Nanobody designs against a Deferribacter iron-molybdenum cofactor biosynthesis domain

The starting design was a nanobody with all three binding loops set against the target, a dinitrogenase iron-molybdenum cofactor biosynthesis domain-containing protein from Deferribacter. All structures and binding effects here were computed, and none were measured.

Target sequence: MKILVTALKDDVNEKMDPRFGRARYWYVYDTEKNEGYFIDNSKNMSLDHGAGIQAATSIVDEGVDVLITGSVGPKAFSVLEANNIRIFKGYADLSVKENIEGFNKDELEEIQSAGKPHI

Starting nanobody: QVQLQESGGGLVQAGGSLRLSCAASGITVSSYVLAWYRQTPGKQRERIAIIGFLGDTDYVDSVKGRFTISRDDAKNTMYLQMNSLIPEDTAVYYCNLVKRFRDGDEDFWGRGTQVTVSS

Modelled complex:
């Protein structure tokens, strides 16, 4: 299973980024191999429009099963849902590593609707 | 400057044990996947043990049950405990720190330490 966490920096001990489309880095973790890799998302950060759609498309192309982020806009949510990508709300005050651990322990809330704070 | 300082290599009789250490400076090991490699003359460098930032380990079959990789992030150090050594374990042993990116890796290597197992 591949888990993607939106991240502020290229370091698993630094905080996740609750911004979906404009996060500087993505950390992709493979739970079967117990290893992962970073993706530099700087191209999407500079977009005036459509950063969420581009991010969602790129995540689909990466073969991600689970997305951990803060919130997802309606258009991006539709792309992710259509591709069976489950979305979970991360804790923005916790690290990338801690959010992966939280997901593994079923401690994160699943985002099941688009365009609103995931209360 | 990043420096990896290996220690604990040397000459040992078959059936003996060695403990290799790799101390890092200029870098925080907790953000990295840690590995031990070895190389014998005429062969490619082989990864023999790996430990992730979540503590999960994997080994090649030839060392399973005899070698144990560990990390002490508080001391910024990793270890390889080598038990029941055999002459085929004779090699140069390298520590490796790696942070993976989709488009390449950021990795650091020790200079290597010779382990020689006499029959």
């Amino acid at each position: 299973m591949k888990i993607l966490v939106t991240a502020l920096k290229d370091d698993v001990n630094e905080k996740m980024d609750p911004r979906f489309g404009r996060a500087r880095y993505w950390y992709v973790y493979d739970t079967e191999k117990n290893e992962g890799y970073f993706i530099d998302n700087s191209k999407n950060m500079s977009l005036d429009h459509g950063a969420g759609i581009q991010a969602a498309t790129s995540i689909v192309d990466e073969g991600v099963d689970v997305l951990i982020t803060g919130s997802v806009g309606p258009k991006a949510f539709s792309v992710l849902e259509a591709n069976n990508i489950r979305i979970f709300k991360g804790y923005a005050d916790l690290s990338v590593k801690e959010n992966i651990e939280g997901f593994n322990k079923d401690e994160l809330e699943e985002i099941q609707s688009a365009g609103k704070p995931h209360i | 400057q990043v420096q990896l300082q290996e220690s604990g290599g040397g000459l040992v009789q078959a059936g003996g044990s060695l403990r290799l250490s790799c101390a890092a400076s200029g870098i925080t090991v907790s953000s990295y996947v840690l590995a031990w490699y070895r190389q014998t003359p005429g062969k490619q460098r082989e990864r023999i043990a790996i430990i992730g930032f979540l503590g999960d380990t994997d080994y090649v079959d030839s060392v399973k049950g005899r070698f144990t990789i560990s990390r002490d992030d508080a001391k910024n150090t990793m270890y390889l405990q080598m038990n029941s050594l055999i002459p085929e374990d004779t090699a140069v042993y390298y520590c490796n720190l790696v942070k993976r990116f989709r488009d390449g890796d950021e990795d650091f290597w020790g200079r290597g330490t010779q382990v020689t197992v006499s029959s």

Numbering runs sequentially along each chain, without an antibody scheme. CDR1 met the target loop running from Asp10 to Asn13. CDR2 lay against target Tyr27 and Tyr29 and the helix carrying Lys97. CDR3 ran along a target strand, pairing backbone to backbone with Phe38. Below, swapped residues are always the binder's, and the residues they touch are the target's.

The first design combined S31N, F53H and R102A. Ser31 had hydrogen bonded to Asp11 and Asn13. Phe53 had packed on Val12, Tyr27, Tyr29 and Lys97, and Arg102 had lain on Tyr37 and Ile39 with a salt bridge to Glu62. Predicted binding was diminished. Asn31 lost Asn13, His53 gained a hydrogen bond to Tyr27 but left Tyr29 and Lys97, and Ala102 reached neither Ile39 nor Glu62. Any of these losses could have contributed.

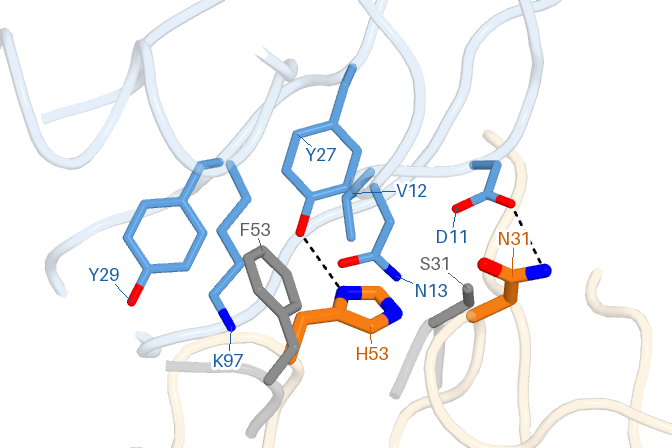
F53H and S31N near target Asp11, Asn13 and Tyr27, with old side chains gray, new ones orange and target residues blue. In every panel, a dashed line is a polar contact in that particular model; the text goes by what most predictions agree on, which may be fewer bonds.

S31A, F53K and D56P changed the serine bonded to Asp11, the ring against Val12 and an aspartate resting on Asn34. Modelled affinity fell sharply, and no reliable pose emerged. Lysine may have been ill suited to a largely nonpolar patch beside target Lys97, and proline may have strained CDR2.

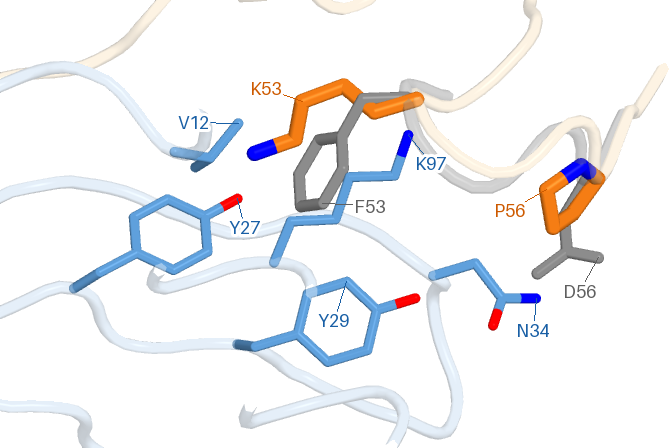
F53K and D56P, overlaid on the earlier pose, near target Tyr27, Asn34 and Lys97.

Next came S30H, S31N and F101I. Both serines had bonded to Asn13, and Phe101 had packed on Asp10 and Phe38. The predicted consequence was a large loss, with no dependable placement. Crowding in CDR1 or removal of the ring beside Phe38 could have been responsible.

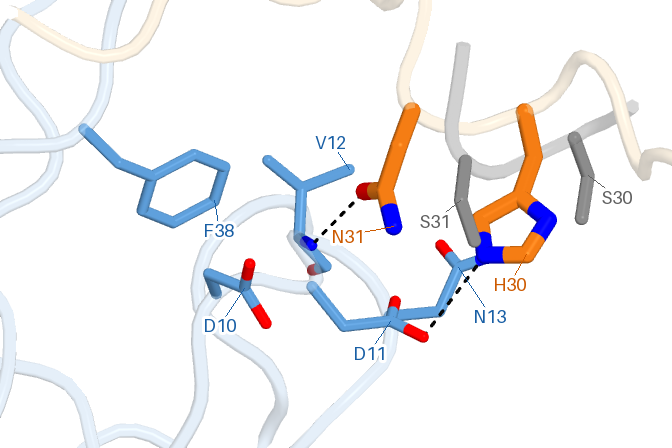
S31N and S30H near target Asp11 and Asn13.

Introducing S31R and R102N, at the contacts with Asp11 and Glu62 respectively, greatly lowered expected affinity. The binding position became uncertain. Asparagine is short and uncharged, so it could not have replaced the salt bridge.

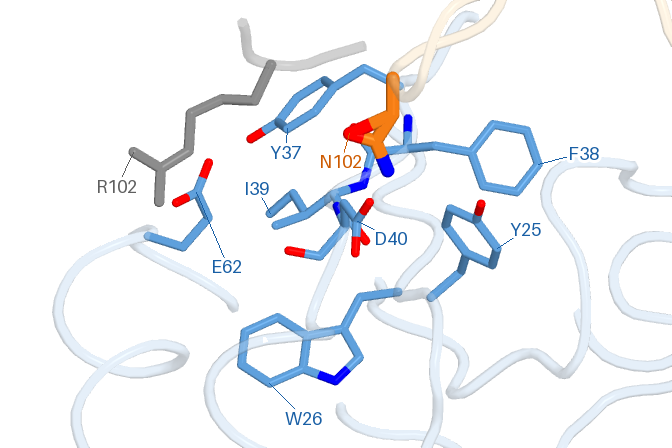
R102N, overlaid on the earlier pose, near target Tyr37, Ile39 and Glu62.

Another design carried S31A, L54D and D56W. Besides altering the Asp11 and Asn34 contacts, it removed a leucine packed on Tyr29, Lys97 and Glu101. Predicted binding was much weaker, without a settled pose. Aspartate would have put negative charge near target Glu101, though the bulky tryptophan was also suspect.

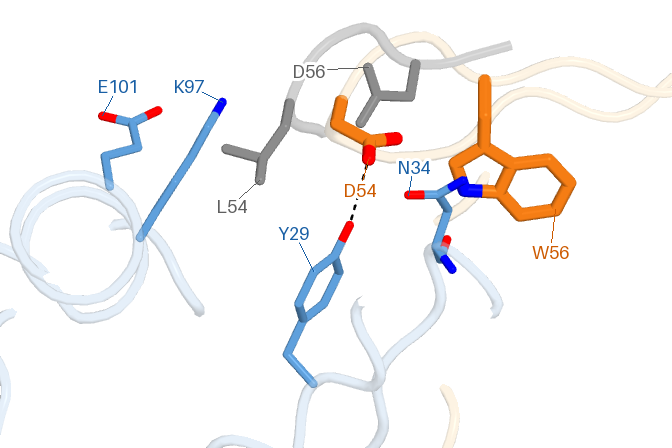
L54D and D56W near target Tyr29, Asn34 and Glu101.

F101V and R102I replaced the ring on Phe38 and the arginine reaching Glu62. Computed affinity dropped steeply, and the complex was poorly defined. Branched nonpolar residues suit strands, but these offered neither a broad aromatic face nor a positive charge.

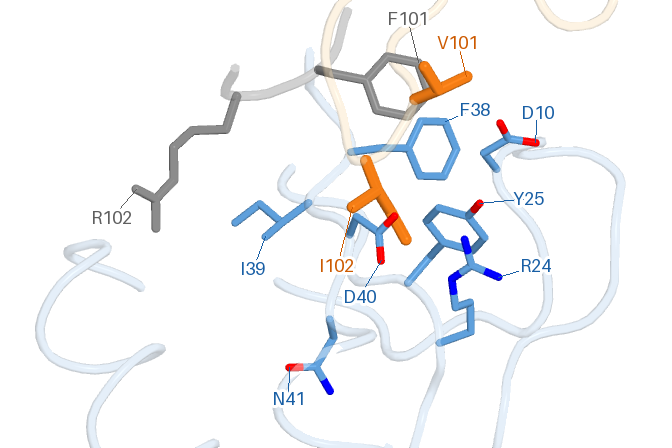
R102I and F101V, overlaid on the earlier pose, near target Asp10, Phe38 and Ile39.

K99T and R100Q neutralized part of CDR3. Lys99 had bonded to the backbone of Asp10 and packed on Phe38, while Arg100 had lain on Tyr37 and formed a salt bridge with Glu35. A large loss was predicted, with no trustworthy pose. This acidic surface probably favored the positive charges.

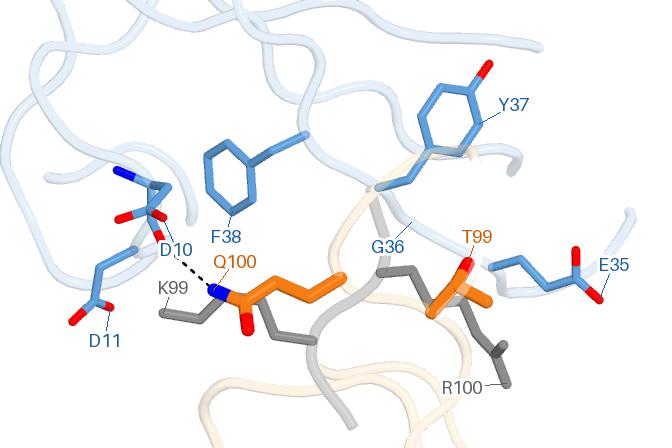
R100Q and K99T near target Asp10, Glu35 and Tyr37.

S31A, F53I and F101Y changed the serine bonded to Asp11 and Asn13 and the rings on Val12 and Phe38. Introducing them raised predicted affinity. Tyr101 kept its packing and added a hydrogen bond to Asp10, a plausible source of the gain, although no swap was tested alone. Ile53 still covered Val12 and Tyr27 and kept a backbone hydrogen bond to Lys97. Ala31 only grazed the target, suggesting that the serine's bonds were dispensable. This became the best design so far, and all three swaps were carried forward.

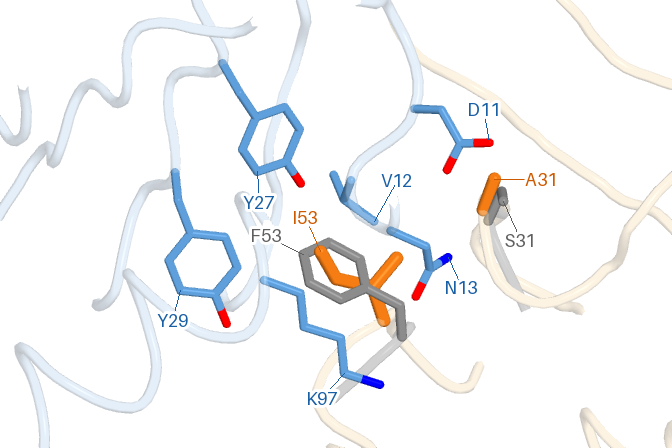
F53I and S31A near target Val12, Asn13 and Tyr27.

K99S and R102P were examined next, replacing the residues that reached Asp10 and Glu62. Modelled binding was greatly diminished. Ser99 only brushed Gly36. Pro102 still touched Tyr37 but lost Ile39, the salt bridge and the backbone bond to Phe38, consistent with proline having no amide hydrogen to donate. Binder Arg100 also shifted from Glu35 to the backbone of Asp10.

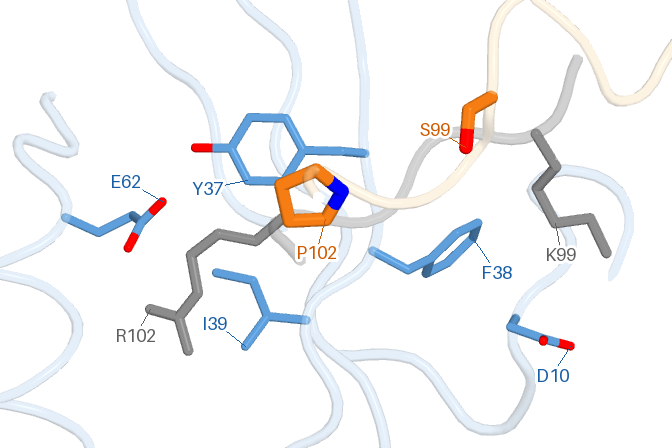
R102P and K99S near target Asp10, Phe38 and Glu62.

A31Y, I53W and R100N changed the alanine near Asn13, the isoleucine on Val12 and the arginine paired with Glu35. Relative to the best design so far, expected affinity plunged, and no pose was convincing. The large rings may not have fitted, and asparagine could not form the salt bridge.

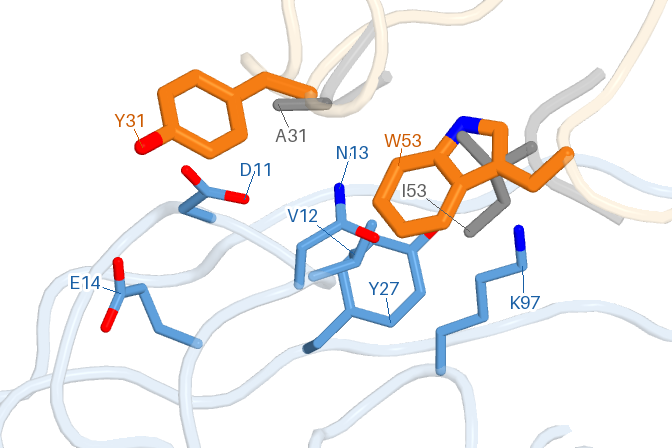
I53W and A31Y, overlaid on the earlier pose, near target Val12, Asn13 and Tyr27.

K99E and R102G removed the positive side chains facing Asp10 and Glu62. The computed result was a large loss, with the binder's placement unresolved. Glutamate may have been repelled by Asp10, while glycine would have left nothing to cover Ile39.

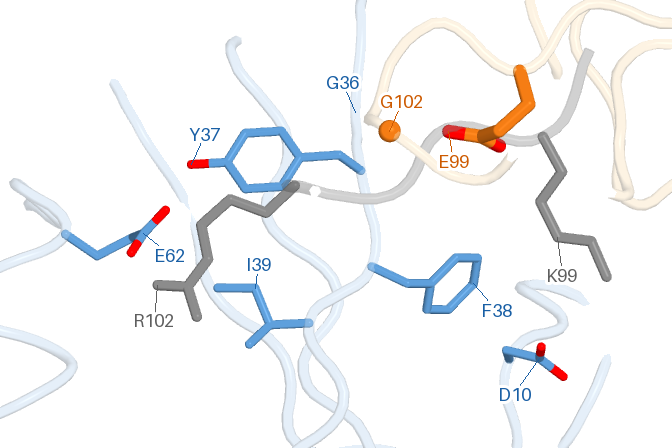
R102G and K99E, overlaid on the earlier pose, near target Asp10, Ile39 and Glu62.

Introducing D56N and R102Y, at the contacts with Asn34 and Glu62, lowered predicted affinity. Asn56 packed as the aspartate had. Tyr102 kept Tyr37 and the backbone pairing, but lost Ile39 and merely rested against Glu62. The missing salt bridge seemed the likelier cause.

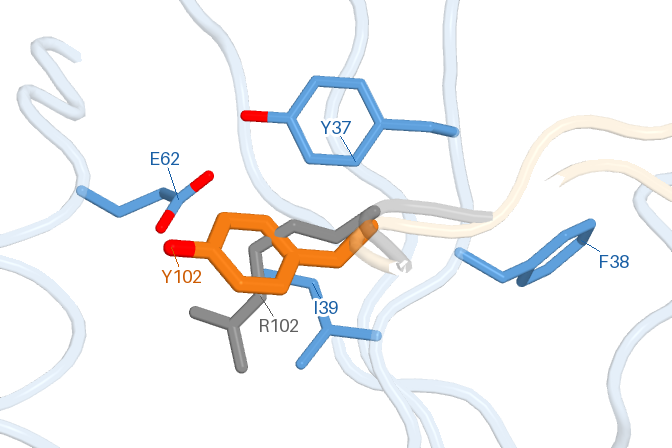
R102Y near target Tyr37, Ile39 and Glu62.

T28D and D56E changed a CDR1 threonine with no steady contact and the aspartate on Asn34. Predicted binding was enhanced. Glu56, one carbon longer, stayed on Asn34 and reached Tyr29 with a hydrogen bond. Asp28 scarcely met Asn13, so the added reach was the more plausible explanation. Both swaps were kept in the new best design so far.

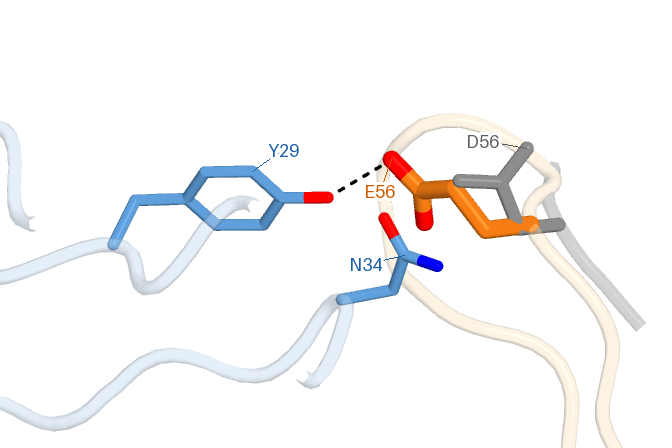
D56E near target Tyr29 and Asn34.

I53L, L54A and R102Y altered the packing on Val12 and Tyr29 and the salt bridge to Glu62. Modelled affinity fell steeply, leaving no reliable pose. R102Y had been less damaging in its earlier design, so reduced CDR2 packing probably added to the harm.

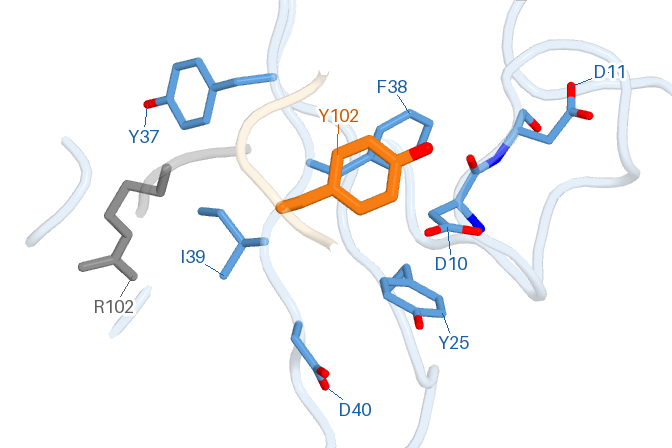
R102Y, overlaid on the earlier pose, near target Tyr37, Phe38 and Ile39.

S30G and L34V replaced a serine bonded to Asn13 and a leucine with no lasting target contact. The prediction showed essentially no difference. Gly30 bonded to Asn13 through its backbone, perhaps making a side chain unnecessary, and Val34 stayed clear of the target. Binder Asp28 came near the like-charged Asp11. Neither swap was kept.

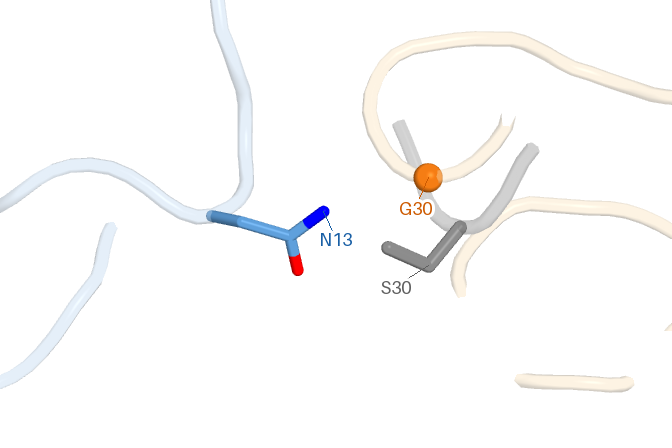
S30G near target Asn13.

Introducing Y101R and R102L, in place of the tyrosine bonded to Asp10 and the arginine paired with Glu62, sharply lowered expected affinity. No clear pose was found. Moving the positive charge one position along apparently did not make up for the lost ring and salt bridge.

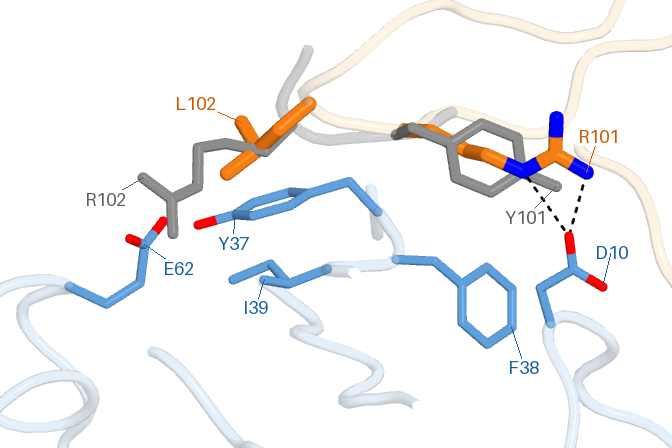
R102L and Y101R near target Asp10, Phe38 and Glu62.

I53Q, E56D and Y101F changed the isoleucine on Val12 and Tyr27 and reverted the residues bonded to Tyr29 and Asp10. Predicted binding was greatly diminished. Both of those hydrogen bonds disappeared, and Gln53 held only Val12, losing Tyr27 and Lys97. This fitted the earlier readings of the gains without separating the swaps.

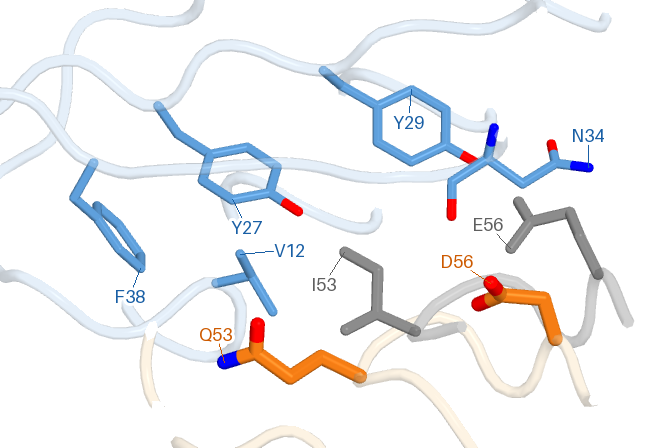
I53Q and E56D near target Val12, Tyr27 and Tyr29.

S30N and R100E changed the partners of Asn13 and Glu35. Computed affinity fell a long way. Asn30 bonded to Asn13 through its backbone. Glu100 kept Tyr37 and the strand pairing but set a negative charge beside Glu35, and CDR2 lost some packing. Repulsion in place of a salt bridge was the likely cause.

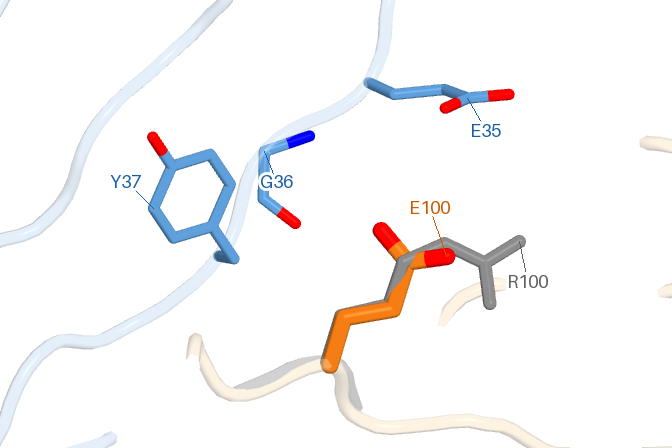
R100E near target Glu35 and Tyr37.

The best design overall carried T28D, S31A, F53I, D56E and F101Y. It was predicted to bind far better than the start, with moderate confidence in the interface. Its model also showed framework Arg47 in a salt bridge with target Glu35.

Final nanobody: QVQLQESGGGLVQAGGSLRLSCAASGIDVSAYVLAWYRQTPGKQRERIAIIGILGETDYVDSVKGRFTISRDDAKNTMYLQMNSLIPEDTAVYYCNLVKRYRDGDEDFWGRGTQVTVSS

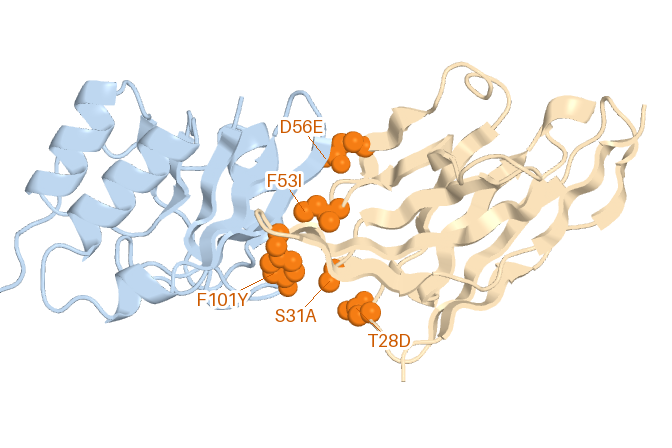
The final complex, with the target pale blue, the binder pale orange and side chains that differ from the start as orange spheres.

The predictions favored a positively charged CDR3 paired with the target strand at Phe38. Binder Lys99 reached the backbone of target Asp10, while Arg100 and Arg102 combined packing on Tyr37 with salt bridges to Glu35 and Glu62. Every design that replaced one of these three fared worse, though always alongside other swaps. Binder position 101 favored an aromatic ring, preferably tyrosine, whose hydroxyl could bond to Asp10.

In CDR2, the predictions favored nonpolar isoleucine at 53 and leucine at 54, with a glutamate at 56 long enough to reach target Tyr29. In CDR1, small residues at 30 and 31 sufficed. The changes to avoid were acidic residues facing the target's acids, proline or short side chains in the CDR3 strand, polar residues at 53 and 54, and added bulk at 31.